Designing a minibinder for a YCII-related domain-containing protein

A proline in a short helix was the landmark of this site, on a YCII-related domain-containing protein from an uncultured Thermomicrobiales bacterium. Around it lay neighbouring helices, a loop and a strand.

Target sequence: MVLLMEARPSSRIGQDKEGVIGMALFAVVLEFSNDTERRGEVRPAHRQYLATLLEEGKLQQSGPFTDDTGALLIYDAADIAEVQEILSNDPYTPAGIIVGATIKEWNVVISRLEDKDKRP

Starting binder, 92 residues: SLYPDAGALSEAEKEELYQLFFKNSFVFLAYMKAFLKLVESGDPDDQARAEDYRRFFRDMFERYGDDERKMESLFSLVSEEEKREFFRLVYR

The two are predicted to dock like this:
Amino acid sequence: MVLLMEARPSSRIGQDKEGVIGMALFAVVLEFSNDTERRGEVRPAHRQYLATLLEEGKLQQSGPFTDDTGALLIYDAADIAEVQEILSNDPYTPAGIIVGATIKEWNVVISRLEDKDKRP
Amino acid sequence: SLYPDAGALSEAEKEELYQLFFKNSFVFLAYMKAFLKLVESGDPDDQARAEDYRRFFRDMFERYGDDERKMESLFSLVSEEEKREFFRLVYR
């Protein structure tokens, strides 16, 4: 792994030669502004950002609520500060689309997808 | 641009954005980073936008700078070094 310029340096990883910083899952409920036209204009950039996070293993699932009021995202992060850093880099943030965020660390106790075999 | 023109914000719009900063510190972090980029730019239009953001931030601190809880929340994602540089550039 290259120690290049992640938005936050990998100081958590580099702080402990032997230690493994435990990753946790965070459920994030976003509230969207009512400006649906603006949200649609920014959506391609937002989705590209989410695709990058998915590729990096930082996003597990994401989708808007069916009533179009917001979205649920499941992040894989070291702590809440990292989740907030990820949100700060989301194109929706400076565009004023995200007007609320509830962030909760959670444990998956029961899951249909817990051991889904996606690996060959 | 994804960022609003700070010079064109109404008083109500400014107050809404300040409220978002205090409620969701990641919003402030995004705007702080964008402001710092404008300051470093060689483009005259970016320098004009940076000056509008200076006034916008100064107004926020004049109004809320004595509220210790809000200020602690606002800078919760910002190092002391970044905070010092930000203030230096806002009050330049």

All structures and binding effects described here came from computer prediction, not laboratory testing.

The binder's N-terminal loop lay against that proline, target Pro94, while its second helix presented Phe26 to a patch around target Leu87 and Lys33 to target Glu85. In each round, a script altered the template, meaning the best binder so far, and the variant was compared with it.

Round 1. Taken on its own, F26W was predicted to favor binding strongly. Like phenylalanine, the tryptophan in helix 2 rested on target Gln84, Leu87, Thr93, Ile98 and Ala101, although it lost Ser88. The binder shifted, bringing its Tyr3 backbone to target Arg38 and its Pro4 to target Pro94 and Ala95. The broader ring probably suited this largely nonpolar patch. The variant became the template.

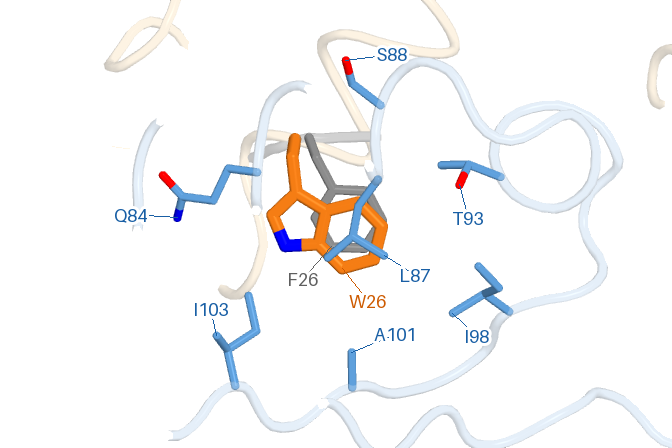
F26W beside target Leu87, Thr93, Ile98 and Ala101, with the old side chain gray, the new one orange and target residues blue. Each close-up shows one of several predicted models, with close polar atoms joined by dashes; only those that persist from model to model count as bonds in the text.

Round 2. Applied to this binder, D52E was predicted to be neutral. Neither acid made a lasting target contact from helix 3, so the extra length presumably had nothing to reach. The template stayed.

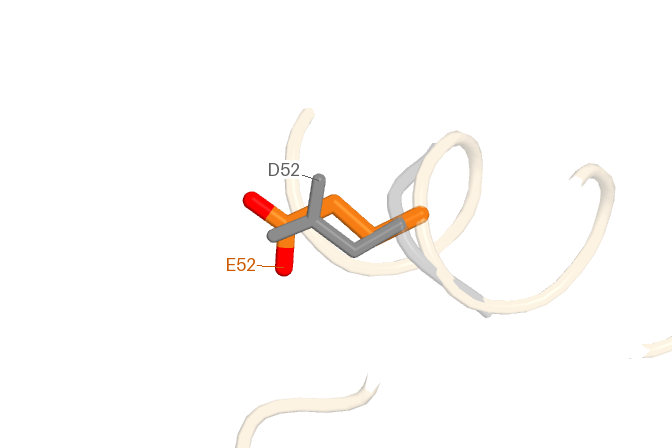
D52E, with no target residue near enough to draw.

Round 3. Were L77Y adopted, the target would be held much more weakly, according to the prediction. The loop leucine had leaned on target Gln84, and tyrosine kept that contact and added a hydrogen bond. Target Ser88 meanwhile gained binder Trp26 and lost Leu29. These changes did not explain so large a loss. Leucine was retained.

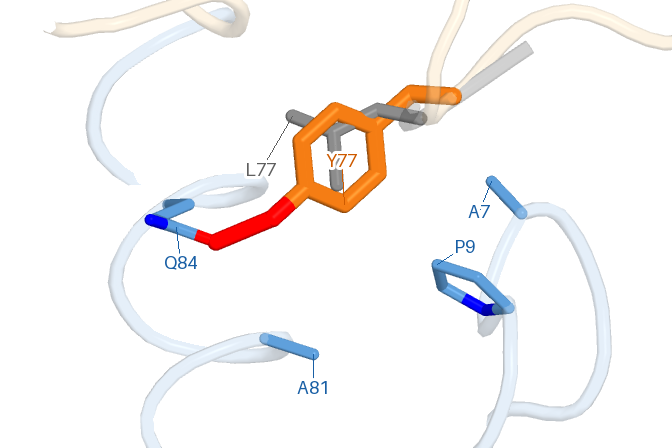
L77Y near target Ala7, Pro9, Ala81 and Gln84.

Round 4. Taken together, P4L/D45E/K83A appeared in the model to favor binding strongly. Pro4 had rested on target Pro94 and Ala95; Leu4 lay against Ala95 and Gly96 and made a backbone-to-backbone hydrogen bond with Pro94. Binder Tyr31 gained a bond to the target Gly96 backbone and Trp26 regained Ser88, while Ser1 lost its bond to target Arg38. Binder positions 45 and 83 had no persistent target contact before or after. Replacing proline frees a backbone NH, a plausible source of the gain, but no variant isolated it. All three substitutions entered the template.

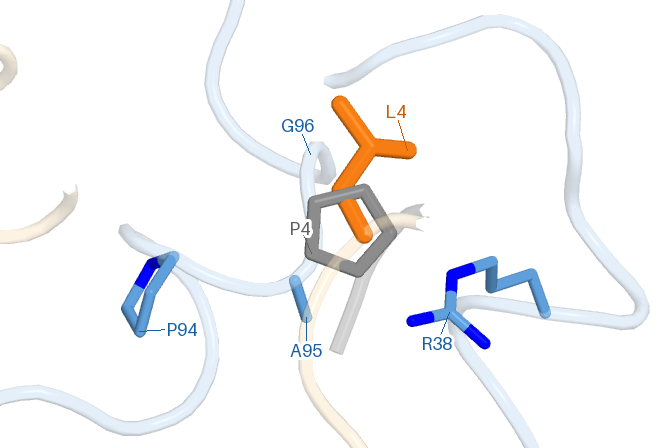
P4L beside target Arg38, Pro94, Ala95 and Gly96.

Round 5. Applied to this binder, W26F/A30G/Y91F was predicted to be neutral. In a shifted pose, Phe26 covered the tryptophan's patch plus target Ile103. Gly30 only grazed target Ser88, Thr93 and Pro94, where alanine had nestled, and binder position 91 stayed out of contact. Binder Asn24 bonded to the target Ala101 backbone and Ala34 met Pro94, while Val27 left Thr93. Gains may have offset losses, and the template stood.

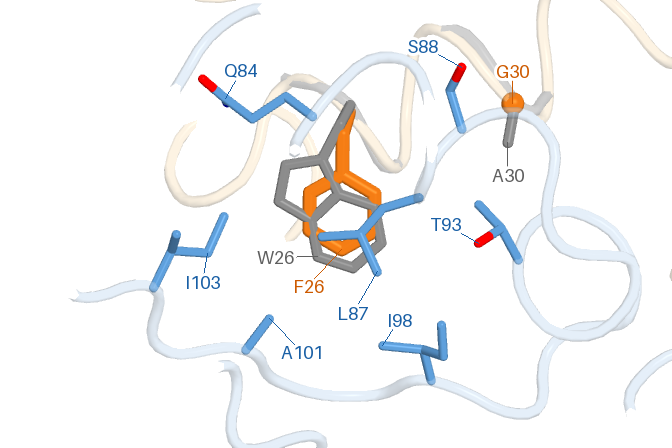
W26F and A30G near target Leu87, Ser88 and Thr93, with the old binder laid onto the new pose.

Round 6. With Y3W, the target was expected to be held about equally tightly. Both aromatic residues lay against target Pro94 and bonded to Arg38 through the backbone. Either flat ring could apparently cover the proline, and Tyr3 was kept.

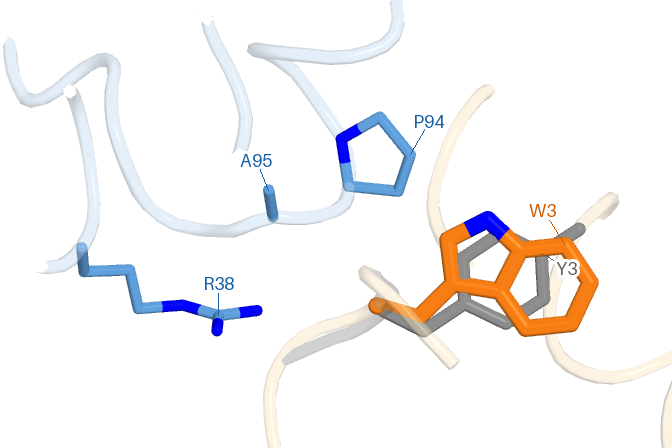
Y3W beside target Arg38, Pro94 and Ala95.

Round 7. As a set, L4I/V27L/A30E was predicted to disfavor binding strongly. No reliable pose emerged, so the new contacts were unknown. In the template, Leu4 had bonded to target Pro94, Val27 had touched Thr93, and Ala30 had sat against Ser88, Thr93 and Pro94. A long, charged glutamate may have been too much for that last space, though the blame could not be assigned. The set was discarded.

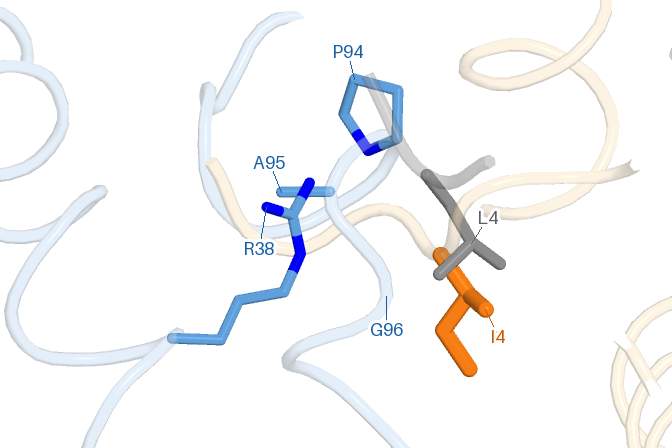
L4I near target Pro94, Ala95 and Gly96, with the variant laid onto the earlier pose.

Round 8. Applied to this binder, L2W was predicted to be neutral. Tryptophan kept leucine's backbone bond to target Arg38 and added packing against Glu41, Val42 and Ala45. More contact near the chain's end brought no evident benefit, so Leu2 remained.

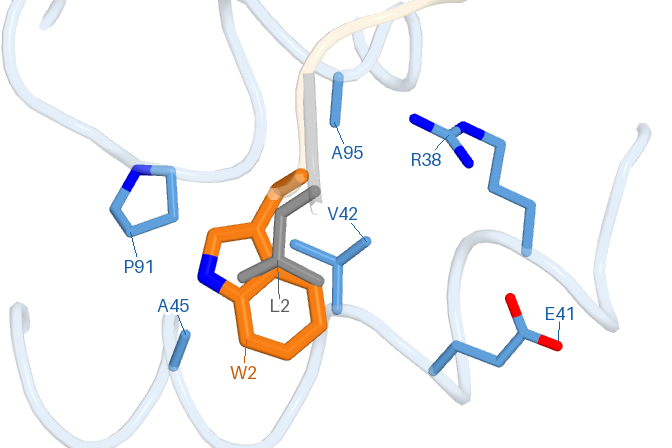
L2W beside target Arg38, Glu41, Val42 and Ala45.

Round 9. Were L4Q adopted, the modelled grip on the target would hardly change. Glutamine preserved the backbone bond with target Pro94 and the packing on Ala95 and Gly96, although binder Trp26 lost Ser88. This suggested that the backbone at position 4 mattered more than a hydrophobic side chain. The template was unchanged.

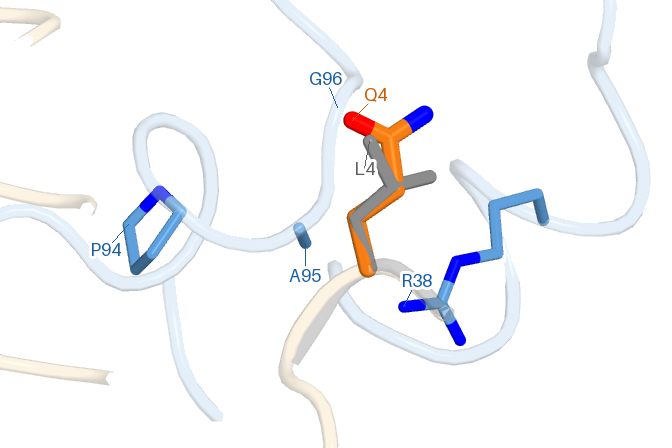
L4Q beside target Pro94, Ala95 and Gly96.

Round 10. Taken together, L4D/L29A/L77Y was computed to disfavor binding strongly. Asp4 lost leucine's hold around target Pro94, Ala29 no longer reached Ser88, and Tyr77 still lay on Gln84. The pose moved, with binder Leu2 and Tyr3 releasing target Arg38 and Tyr3 also leaving Pro94. The loop's detachment probably hurt, but L77Y had already fared badly alone, so the other substitutions could not be judged separately. None was kept.

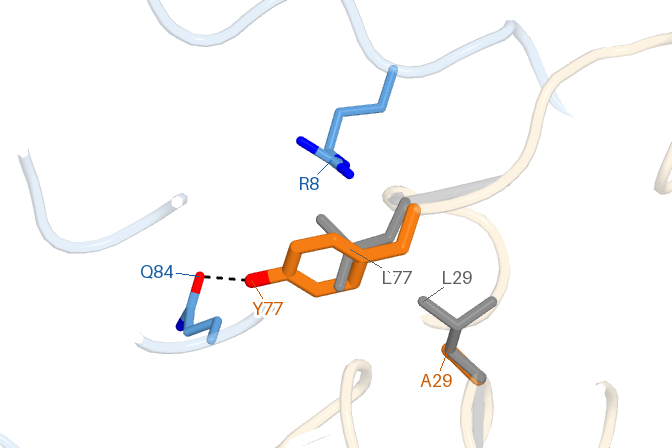
L77Y and L29A, with target Arg8 and Gln84 drawn and the old binder laid onto the new pose.

Round 11. Applied to this binder, L2P was predicted to be neutral. Proline only brushed the target and lost the backbone bond to Arg38, but binder Ser1 formed one instead. Binder Leu4 also lost target Ala95, and Tyr31 its bond to Gly96. The N-terminus seemed able to satisfy the arginine in more than one way. The template stayed.

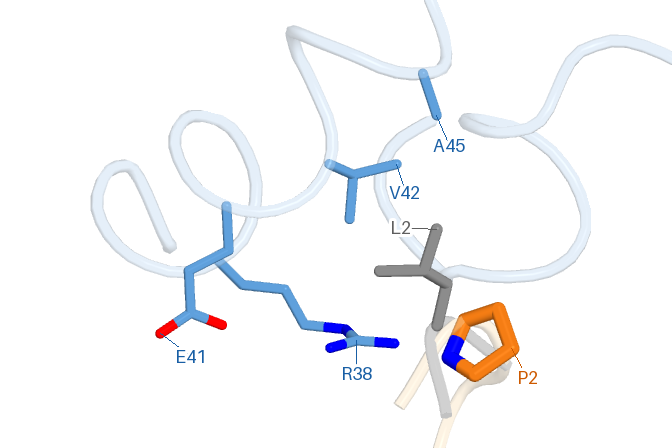
L2P near target Arg38, Glu41, Val42 and Ala45.

Round 12. With V27H/L29N/K33L, the target was expected to be held far more weakly. The model could not place this variant with confidence. Polar residues replaced the helix 2 side chains that had packed on target Thr93 and Ser88, and leucine could not reproduce Lys33's salt bridge to target Glu85 or its hydrogen bonds to Ser88 and Asn89. Any of these might have mattered, and all were dropped.

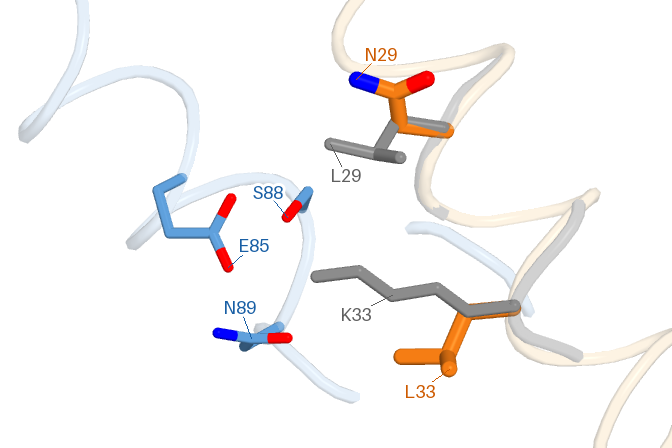
K33L and L29N near target Glu85, Ser88 and Asn89, with the variant laid onto the earlier pose.

Round 13. Taken on its own, A30N was predicted to disfavor binding strongly. No dependable pose remained. Alanine's methyl group had fitted against target Ser88, Thr93 and Pro94, where a larger, polar amide probably lacked room. That reading agreed with the tolerated glycine and the unfavorable glutamate variant, though both carried other changes. Ala30 stayed.

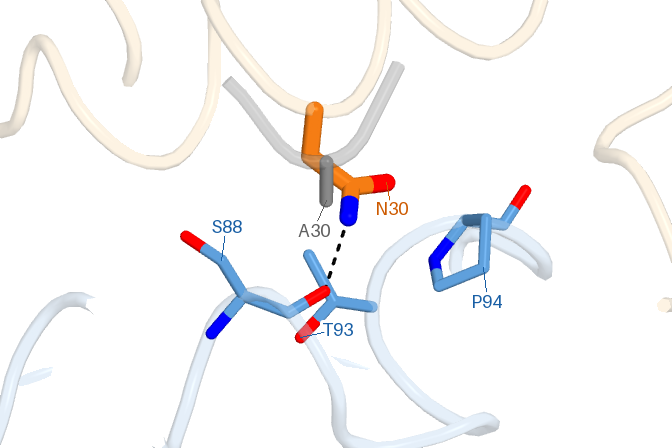
A30N beside target Ser88, Thr93 and Pro94.

Round 14. Applied to this binder, K33R was predicted to be neutral. Arginine kept the salt bridge with target Glu85 but lost lysine's hydrogen bonds to Ser88 and Asn89, suggesting that the charge counted for more than those bonds. Lysine was retained.

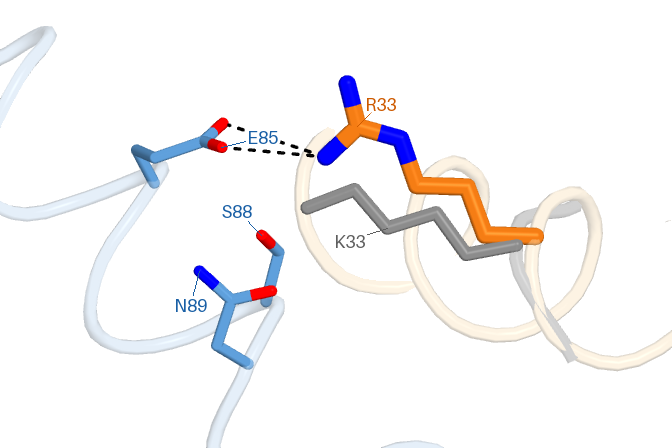
K33R beside target Glu85, Ser88 and Asn89.

Round 15. Were Y3S/L4G/W26D adopted, the predicted hold on the target would be much weaker. No credible pose was found. The set removed the ring over target Pro94 and the side chain against Ala95 and Gly96, and put a short acid where tryptophan had covered Leu87 and Ile98. Stripping both regions probably left too little nonpolar contact. The template stood.

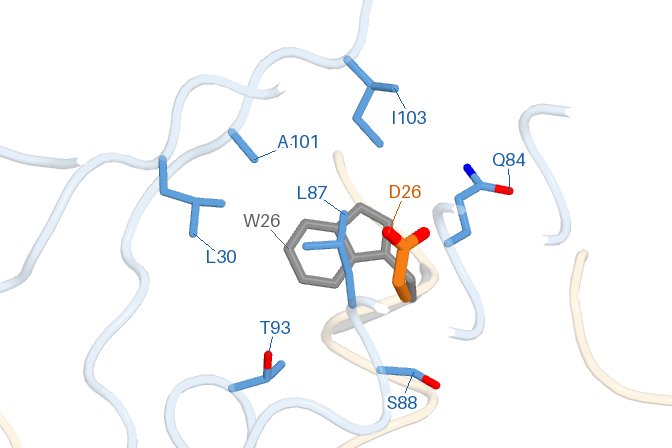
W26D near target Leu87, Thr93, Ala101 and Ile103, with the variant laid onto the earlier pose.

Round 16. Taken on its own, W26F was computed to disfavor binding strongly. Phenylalanine kept target Gln84, Leu87 and Ala101 but lost Ser88, Thr93 and Ile98. The pose shifted, and binder Leu2 and Tyr3 lost their bonds to target Arg38. This echoed round 1 and implied that the accompanying substitutions in round 5 had compensated for the smaller ring. Trp26 was kept.

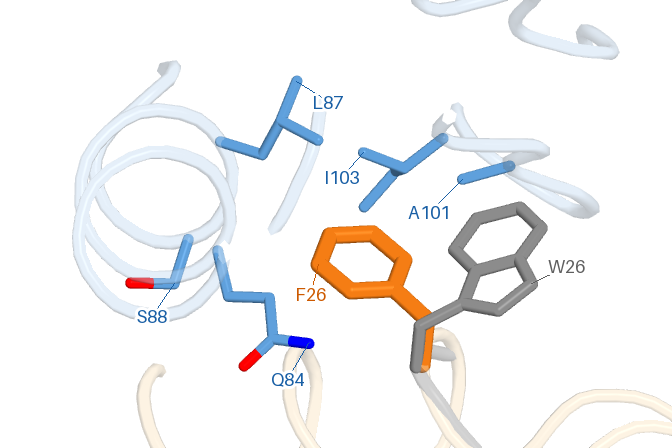
W26F near target Gln84, Leu87 and Ala101, with the old binder laid onto the new pose.

Round 17. Applied to this binder, L2V/Y31S/Y53A was predicted to be highly detrimental. It gave no trustworthy pose. Binder Tyr31 had lain on target Pro94 and bonded to the Gly96 backbone, a reach serine could hardly match, while Tyr53 in helix 3 had only skimmed Pro94. Since position 2 had tolerated very different residues, the lost tyrosines were the likelier cause. The set was discarded.

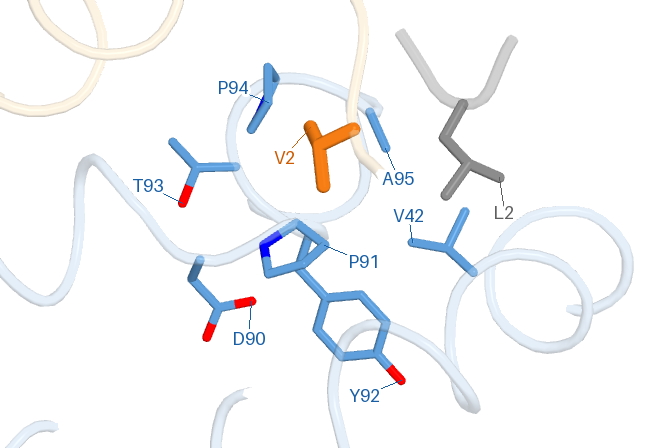
L2V near target Val42, Pro91 and Pro94, with the variant laid onto the earlier pose.

Round 18. With N24A/W26H/K33T, the target was expected to be held much more weakly. The binder's placement became uncertain. Its loop residue Asn24 had scarcely met target Ala101, but histidine offered a smaller, more polar ring to the Leu87 patch, and threonine had no charge for Glu85. Either change could have been costly. The template remained.

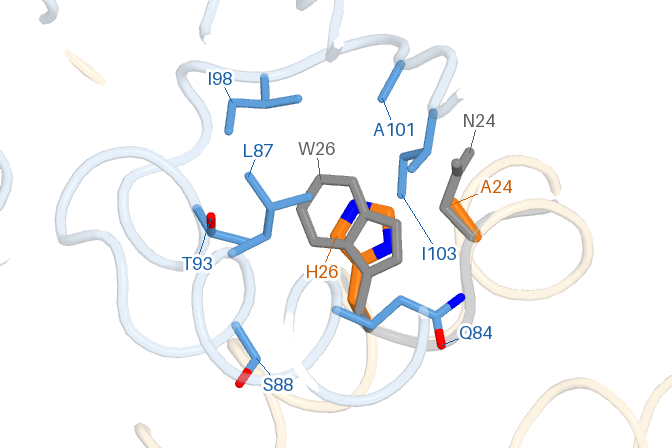
W26H and N24A near target Leu87, Ile98 and Ala101, with the variant laid onto the earlier pose.

Round 19. Taken together, N24L/W26F/D52E appeared binding-neutral in the model. In a shifted pose, Leu24 packed on target Gly100 and Ala101, which asparagine had at most grazed, and Phe26 kept the tryptophan's contacts except Ile98. Glu52 made no lasting contact. The added packing on the strand may have made up for the smaller ring, although N24L was never tried alone. The variant was not adopted.

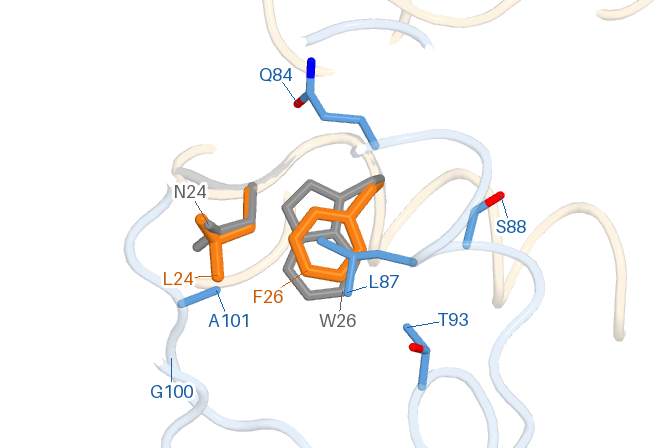
W26F and N24L near target Leu87, Gly100 and Ala101, with the old binder laid onto the new pose.

The best design was the template from round 4, carrying P4L/F26W/D45E/K83A. It was predicted to bind far better than the start, with a confidently modelled interface.

Final binder: SLYLDAGALSEAEKEELYQLFFKNSWVFLAYMKAFLKLVESGDPEDQARAEDYRRFFRDMFERYGDDERKMESLFSLVSEEEAREFFRLVYR

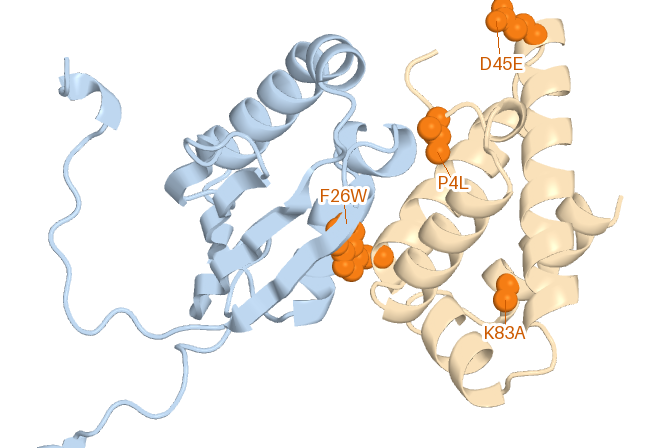
The final complex, with the target pale blue, the binder pale orange and side chains that differ from the start as orange spheres.

The predictions favored a large aromatic at binder position 26, over target Leu87, Thr93, Ile98 and Ala101. Tryptophan served best, and phenylalanine matched it only alongside other changes. They also favored a very small residue at binder position 30, aromatic rings at 3 and 31 against target Pro94, and lysine or arginine at 33 facing target Glu85. At position 4, leucine or glutamine supported the backbone bond to target Pro94, while position 2 was permissive, with the N-terminal backbone holding target Arg38. Nonpolar residues at binder positions 20, 27, 29 and 77 completed the interface.

The clearest things to avoid were asparagine at binder position 30, tyrosine at 77 and an uncompensated phenylalanine at 26. On the weaker evidence of combined substitutions, the predictions also disfavored small polar residues at 26 or 31 and loss of the positive charge at 33.